Substitutions in an antibody Fv against a Bacillota DUF2922 protein

The target is a DUF2922 domain-containing protein from a Bacillota bacterium, possibly just one domain of it: METTLQLVFLNAGGGRVTLSIPQPLADLTAVTVEAAMDQIINANVFVSAGGGLTSKVRAVLVSRQTEEIAEF

The starting Fv, with heavy (H:) and light (L:) chains each numbered sequentially and target residues left unprefixed: VH: QVQLVESGGGVVQPGRSLRLSCAASGFSVSDYHMHWVRQAPGKGLEWVALIHLFTGKQYYADSVKGRFTISRDNSKNTVYLQVNTLRAEDTALYYCAREMYNENTLTLLPFDYWGQGTLVTVSS VL: QSVLTQPPSVSAAPGQMVTISCSGSSSNYVLGLRSWYQHLPGTAPKLLIYDANKRPSGIPDRFSGSKSGTSVTLGITGLQTGDEADYYCGTYDLSLNELVFGGGTKLTVL

A model of the two together, with the target as the first chain:
């Protein structure tokens, strides 16, 4: 199973910016993720082509599984 | 061929200043976040400063904030580090490094090319 | 003080395998992205691993990156005398608001 944490923000231009973190920690909580997203915004070093990050949109865990049905 | 060549290091007394240069070839310095990283004798790598590709904003480690200034001259394809009010603990080999390109333009990605470094020795 | 913790040294004979660990505080874990650099004496540092497990062009597959719990690991198989170097992990530290490197690991090939 491959797991990616996607942190979605708005930038100053109103566009969406996604920071993808592969293989995130298993013990992350909504509280710790939200706090980290606030720190990312406040750090003001994460600037996109459409400007600095202004607000949080969502945090999503995406998992991909592959099941081999047959091998010939 | 990507290449970074630092210069401007030397032996100086405490409180003095130097300007370090990083001449780039094979890419434009305005297309990448550019960094300075230093290594004190017998110590590990320490990040020093960054200049942002889009905005030209400068960011500094707390240890050098207020004393060091990063800049660039796009016409010369060169990044500078002005190192003022030098202290003994600033003695180090100073590297210029290029951050990998990211189309989302978030900073703080790995450094795919480094120069050979320029030595700054602060000695009484 | 380094936020990223690495063993100060590791050693093994030619042909053997070593691993080098890199662990950080919980604030670093959200970003999760760690890179590995090789610093051979007298040369520029060289990127070995990015995005936890990816190799840039020209880096042989005997260098690998992996994640174990809250740590990341650089693996080197088929050790050669030319692998004798300092190895650093690096990332962004949210709590310091700075880019940081581990303290470095000196690899000795006996």
């Amino acid at each position: 199973m491959e797991t990616t944490l996607q942190l979605v923000f708005l930038n100053a231009g109103g566009g969406r910016v996604t920071l993808s973190i592969p293989q995130p920690l298993a013990d992350l909580t909504a509280v710790t993720v939200e706090a980290a997203m606030d720190q990312i915004i406040n750090a003001n070093v994460f600037v996109s082509a459409g400007g600095g990050l202004t607000s949080k949109v969502r945090a999503v865990l995406v998992s991909r599984q592959t099941e081999e049905i047959a091998e010939f | 061929q990507v290449q970074l060549v630092e210069s401007g290091g030397g032996v100086v007394q405490p409180g003095r200043s130097l300007r370090l240069s990083c001449a780039a070839s094979g890419f434009s310095v305005s297309d990448y976040h550019m960094h300075w990283v230093r290594q004190a004798p017998g110590k590990g790598l320490e990040w020093v400063a960054l200049i942002h590709l889009f905005t030209g904003k400068q960011y500094y480690a707390d240890s050098v904030k207020g004393r060091f200034t990063i800049s660039r001259d796009n016409s010369k394809n060169t990044v500078y580090l002005q190192v003022n009010t030098l202290r003994a603990e600033d003695t180090a080999l100073y590297y210029c490094a290029r951050e990998m390109y990211n189309e989302n333009t978030l900073t703080l990605l790995p450094f795919d090319y480094w120069g050979q470094g320029t030595l700054v020795t602060v000695s009484s | 003080q380094s936020v990223l913790t690495q063993p100060p040294s590791v050693s093994a004979a030619p042909g053997q395998m070593v691993t080098i660990s890199c662990s950080g505080s919980s604030s670093n874990y959200v970003l999760g992205l760690r890179s590995w650099y090789q610093h051979l004496p007298g040369t520029a540092p060289k990127l070995l691993i990015y995005d936890a497990n990816k190799r840039p062009s020209g880096i042989p597959d005997r260098f690998s990156g992996s994640k174990s719990g809250t740590s990341v690991t650089l693996g080197i198989t088929g050790l050669q005398t030319g692998d004798e170097a300092d190895y650093y992990c690096g990332t962004y530290d949210l709590s310091l608001n700075e880019l940081v490197f581990g303290g470095g690991t000196k690899l000795t090939v006996l």

Nothing here was tested in an assay, so all structures and effects on binding are a model's predictions.

The first candidate combines H:H52→E, H:T105→Y, L:Y29→F and L:L31→K. Originally, H:H52 rests on V47, H:T105 grazes it, L:Y29 meets L25 and L:L31 meets I40. Predicted binding is reduced, and the complex cannot be modelled with confidence. Putting charges against valine and isoleucine is a plausible cause.

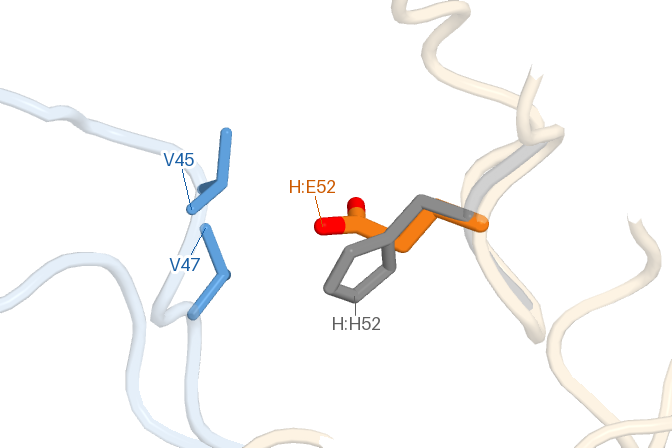
H:H52→E near V45 and V47, with the old side chain gray, the new one orange and target residues blue, as in all close-ups. Only one of the repeated predictions is pictured each time, with dashes for its possible hydrogen bonds; the text goes by what most predictions agree on, which may be fewer bonds.

Next come H:L106→F and L:Y29→T, replacing a CDR-H3 leucine on V17 and L19 and a CDR-L1 tyrosine on L25. Predicted binding is essentially unchanged, so the starting design remains the running best. The phenylalanine also reaches F46, S48 and L53, and threonine still covers L25. Wider contact does not necessarily bring a gain.

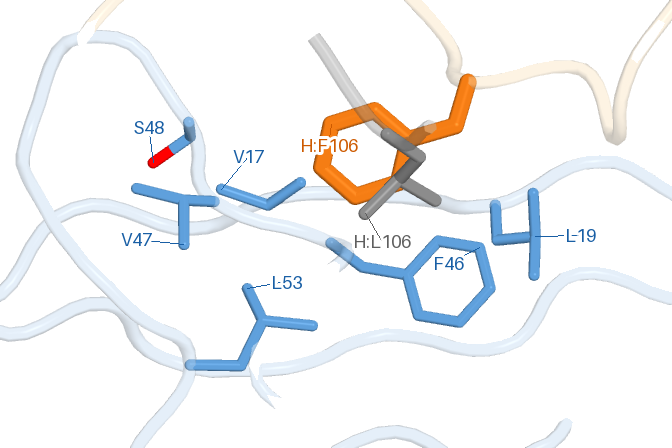
H:L106→F among V17, L19, F46, S48 and L53.

Another candidate carries H:T105→D, H:L106→M, L:L31→E and L:L33→M. The first three positions touch V47, V17/L19 and I40 respectively, H:T105 only lightly, while L:L33 has no steady partner. The set is predicted to impair binding. No reliable pose emerges, though a carboxylate facing hydrophobic I40 is one suspect.

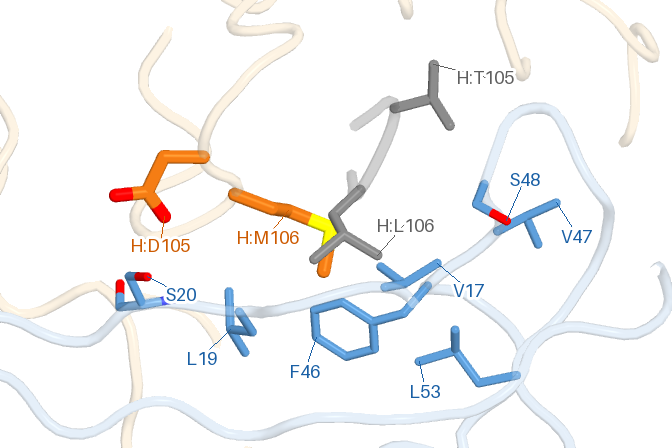
H:L106→M and H:T105→D near V17, L19 and V47.

H:N104→L, H:L106→D, H:L108→Y and L:L31→K then replace an asparagine brushing T18 and leucines lying on V17/L19, F46 and I40. This is expected to hurt, and again the pose is uncertain. Burying aspartate or lysine where leucine sat would cost their hydration, which may explain it.

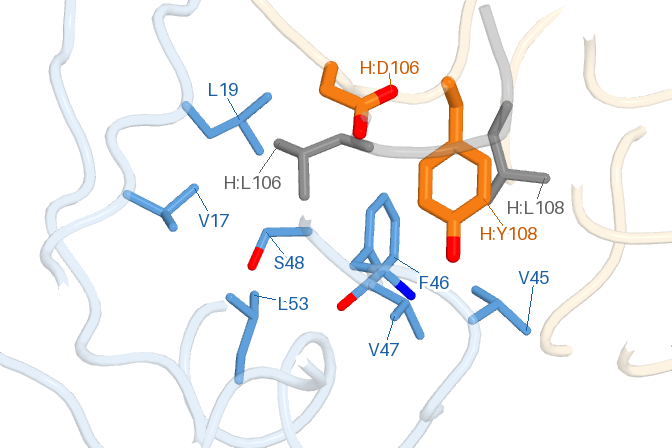
H:L106→D and H:L108→Y near V17, L19 and F46.

L:N97→I alone changes a CDR-L3 residue resting on A43. Predicted binding stays about level, and the substitution is not kept. Isoleucine holds the same contact, and L:L33 picks up I21. A greasier side chain beside this helix alanine apparently adds little.

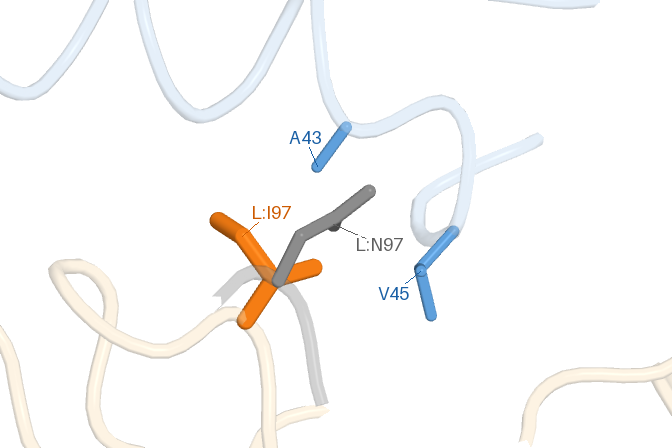
L:N97→I beside A43 and V45.

Now take H:H52→F, L:Y92→R, L:L94→W and L:S95→D. H:H52 lies on V47, L:Y92 covers V45 and F46, L:L94 fits against helix residues A36, Q39 and I40, and L:S95 skims Q39. Predicted binding is reduced, without a trustworthy pose. Arginine may suit the hydrophobic loop poorly, or tryptophan may crowd the helix.

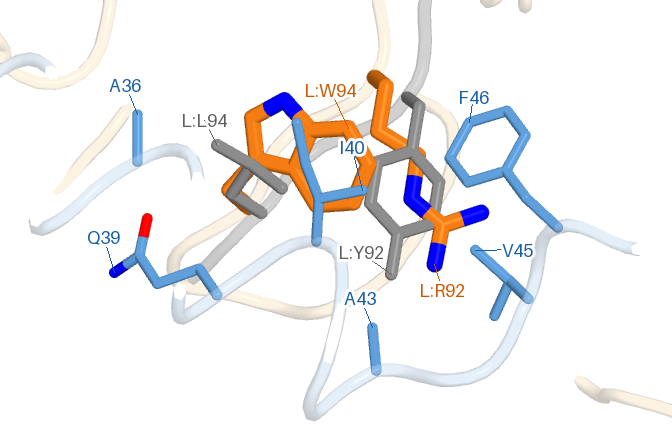
L:L94→W and L:Y92→R near A36, Q39, I40, V45 and F46.

L:V30→Y, L:L31→F, L:Y92→I and L:S95→Q alter contacts with A36, I40, V45/F46 and, marginally, Q39. The set is expected to make little difference and is dropped. L:F31 spreads across L7, I21, A36 and I40, and L:I92 retains V45 and F46, but L:Y30 only skims the target and L:L94 loses A36. Gains and losses may cancel, with L:31 and L:92 seemingly tolerating these hydrophobic replacements.

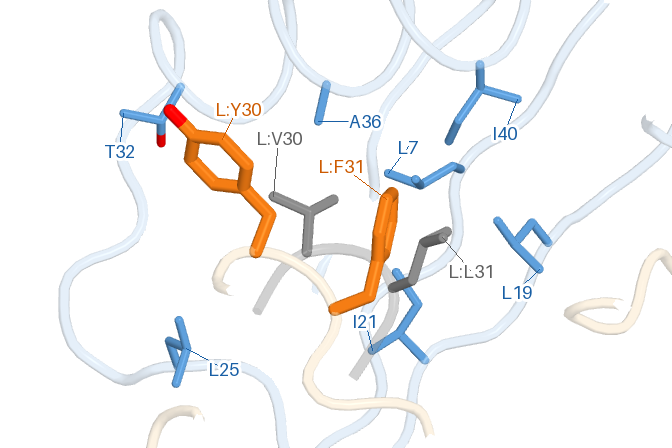
L:L31→F and L:V30→Y near L7, I21, L25, A36 and I40.

The next candidate has H:L108→V, L:Y29→N, L:Y92→N and L:S95→G, at positions touching F46, L25, V45/F46 and, faintly, Q39. It is predicted to impair binding. With no dependable pose, I can only guess that asparagine at L:92 gives V45 and F46 too little nonpolar cover.

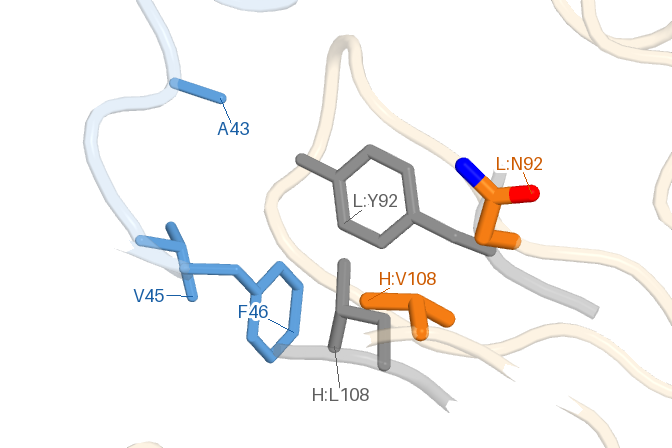
L:Y92→N and H:L108→V around A43, V45 and F46.

H:T105→E by itself replaces the CDR-H3 threonine that grazes V47. Predicted binding is greatly improved, and this becomes the running best. The glutamate merely brushes T18, so its own contacts do not explain the gain. Elsewhere, H:H52 trades V47 for a hydrogen bond to the N44 backbone, H:F54 reaches G51 and H:Y101 reaches A49. H:L106 now also makes a backbone hydrogen bond with T18. The substitution may favor a different seating of the Fv. Aspartate and tyrosine here came with other substitutions, so their own effects are unknown.

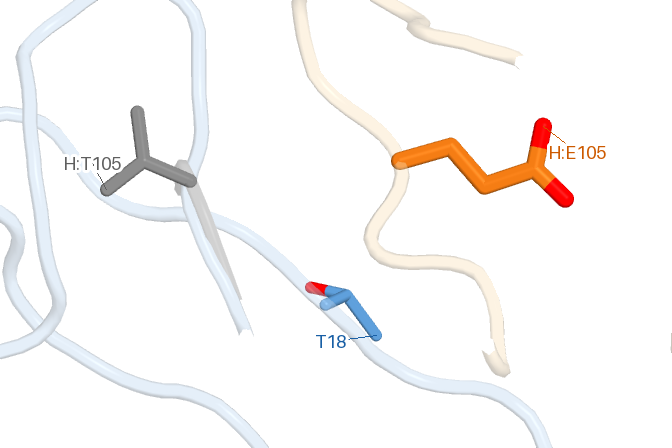
H:T105→E next to T18, with the old binder laid onto the new pose.

On that background come H:F54→Y, H:N102→E, H:L106→I and L:Y29→E. H:F54 lies on V47 and G51, H:N102 has no steady contact, H:L106 sits against F9, L19 and L53, and L:Y29 meets L25. The combination is predicted to improve binding, and all four are carried forward. H:Y54 adds a hydrogen bond to the S48 backbone, while H:I106 keeps the T18 bond and adds V17 and F46. The glutamates only skim A49 and L25. The new hydroxyl and broader packing could both contribute, but neither is isolated.

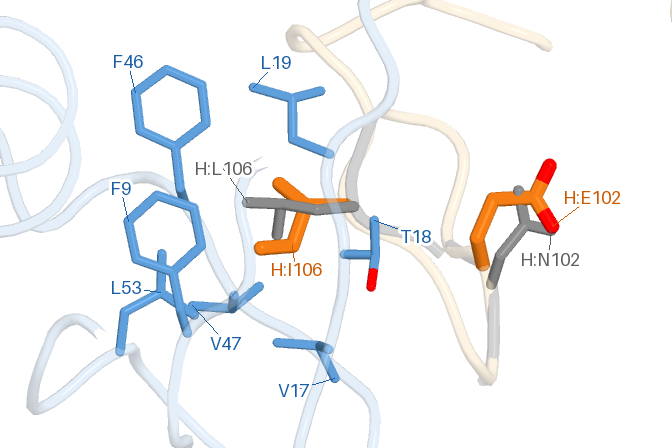
H:L106→I and H:N102→E, shown with F9, V17, T18, L19, F46 and L53.

H:Y101→L, H:L108→P, L:Y92→P and L:S95→T follow. The old residues touch S48/A49, F46, A43/V45/F46 and, lightly, Q39. This is expected to hurt badly. H:L101 keeps only A49, L:P92 keeps only F46, and L:T95 loses contact, although H:P108 adds L19. H:H33 also loses its hydrogen bond to the V45 backbone. Prolines restrict the backbone and may distort both CDR3 loops.

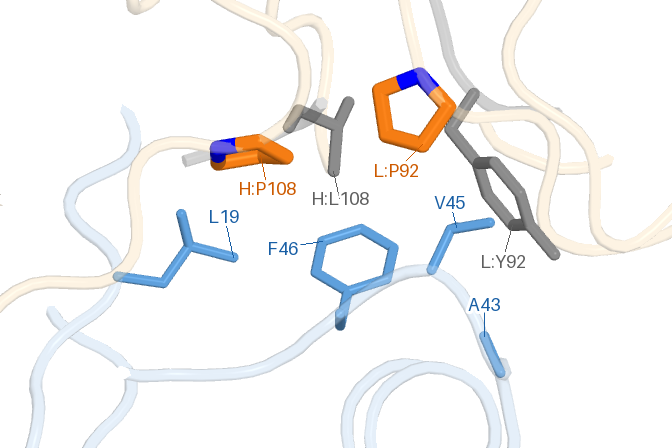
L:Y92→P and H:L108→P near L19, A43, V45 and F46.

H:L108→F and L:N97→Y replace a leucine on F46 and an asparagine now scarcely reaching A43. Predicted binding is improved, and the pair joins the running best. H:F108 spans L19, I40 and F46, and L:Y97 settles on A43. Fuller coverage of nonpolar surface is a likely reason, though the credit cannot be divided.

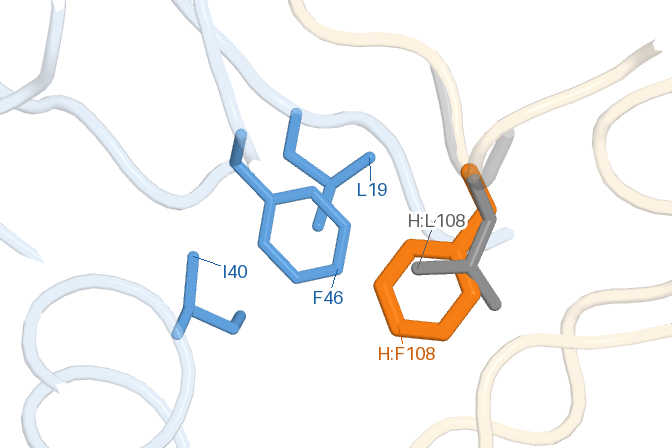
H:L108→F against L19, I40 and F46.

Then come H:I106→Q and H:L109→R. The isoleucine contacts V17, T18, L19, F46 and L53, and the leucine lies on F46. Predicted binding is sharply reduced. Glutamine retains only L19, without the T18 backbone bond, arginine finds no steady partner, and H:Y54 loses its bonds to S48 and A49. Polar side chains probably cannot anchor CDR-H3 on this hydrophobic patch.

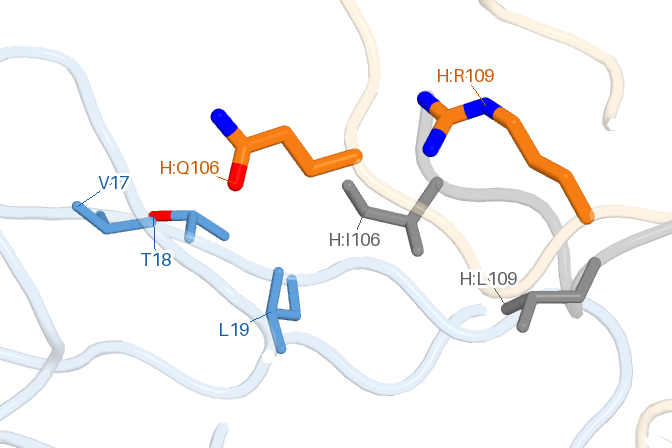
H:I106→Q and H:L109→R near V17, T18 and L19, with the old binder laid onto the new pose.

Another set is H:L50→K, H:Y59→V, H:E102→N and L:L31→W. H:L50 and H:Y59 both press on V45, H:E102 skims S48 and A49, and L:L31 now rests on I21. It is predicted to impair binding severely. Lysine hydrogen-bonds to the V45 backbone, but the other three make no steady contact, and the bonds from H:H52 and H:Y54 to the loop disappear. Uncovering V45 may be much of the cost, and tryptophan may fit L:31 less well than leucine or phenylalanine.

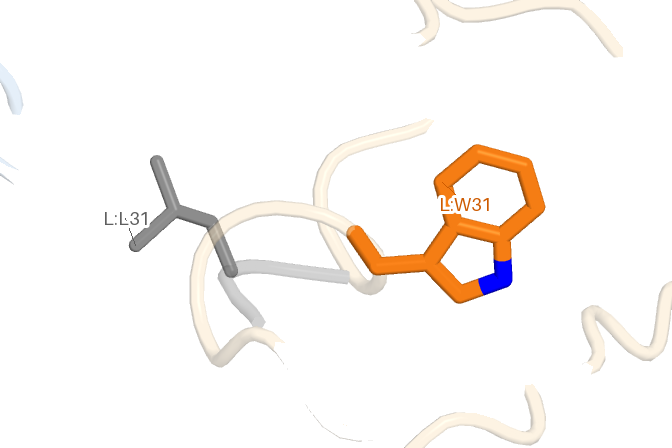
L:L31→W, with the old binder laid onto the new pose and no target residue near enough to draw.

H:Y32→H, H:Y101→I, H:I106→L and H:F108→G come next. H:Y32 has no steady contact, H:Y101 covers S48 and A49, H:I106 sits on the patch around L19, and H:F108 spans L19, I40 and F46. The set is expected to help and becomes the running best. H:H32 stays clear of the target, H:I101 retains both partners, and H:L106 swaps F46 for F9 and V47. H:G108 hardly touches L19 and F46, but H:E102 gains a backbone hydrogen bond with A49. Glycine might let the loop settle differently. In any case, a large side chain at H:108 appears dispensable.

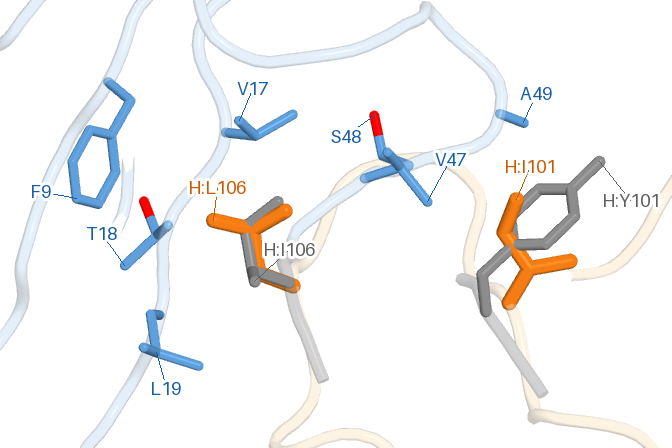
H:I106→L and H:Y101→I with F9, V17, T18, L19, V47, S48 and A49.

H:L106→Y and H:T107→K replace that leucine, lying on F9, V17, T18, L19, V47 and L53, and a threonine grazing L19 and F46. Predicted binding is reduced. Tyrosine keeps the T18 backbone bond and gains F46 but gives up F9, V17 and L53, while lysine has no steady contact. Since phenylalanine was tolerated in an earlier background, the hydroxyl or the lysine may matter more than ring size.

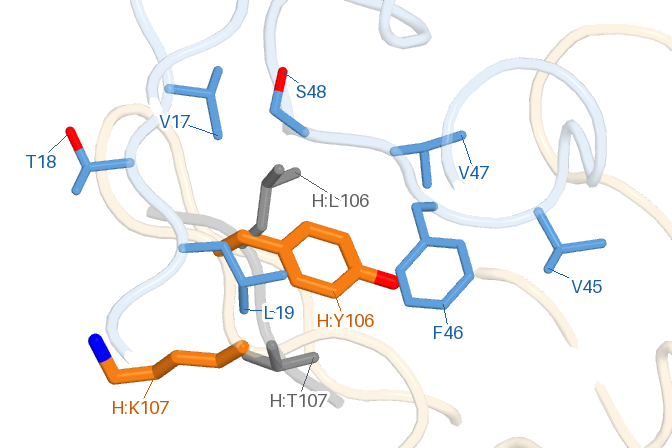
H:L106→Y and H:T107→K near V17, T18, L19, F46 and V47.

The best design overall carries H:Y32→H, H:F54→Y, H:Y101→I, H:N102→E, H:T105→E, H:L108→G, L:Y29→E and L:N97→Y, with H:106 back at leucine. Its predicted binding is far better than the start's, and its interface is modelled with confidence.

Its sequence is: VH: QVQLVESGGGVVQPGRSLRLSCAASGFSVSDHHMHWVRQAPGKGLEWVALIHLYTGKQYYADSVKGRFTISRDNSKNTVYLQVNTLRAEDTALYYCAREMIEENELTGLPFDYWGQGTLVTVSS VL: QSVLTQPPSVSAAPGQMVTISCSGSSSNEVLGLRSWYQHLPGTAPKLLIYDANKRPSGIPDRFSGSKSGTSVTLGITGLQTGDEADYYCGTYDLSLYELVFGGGTKLTVL

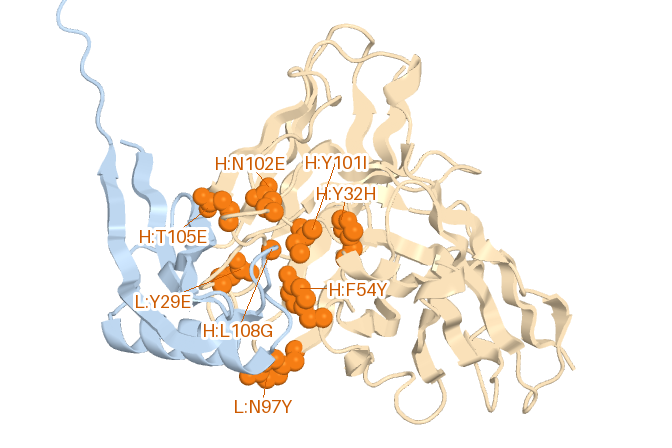
The final complex, with the target pale blue, the binder pale orange and side chains that differ from the start as orange spheres.

For this target, the predictions favor leucine or isoleucine at H:106, lying on the strand patch around V17, L19 and L53 and pairing its backbone with T18. Glutamate beside it at H:105 gives the only gain traceable to a single substitution. The N44–G51 loop favors hydrophobic cover for V45 and F46, from H:L50, H:Y59, H:L109 and L:Y92, together with hydrogen bonds to its backbone from H:H33, H:H52, H:Y54 and H:E102. On the light chain, leucines at L:31 and L:33 cover I21, L:L94 meets Q39 and I40, and L:Y97 rests on A43.

The predictions argue against charged or strongly polar side chains at H:50, H:106, H:109, L:31 and L:92, and against prolines at H:108 and L:92. Those warnings all come from combined substitutions, so each is less certain than the overall pattern.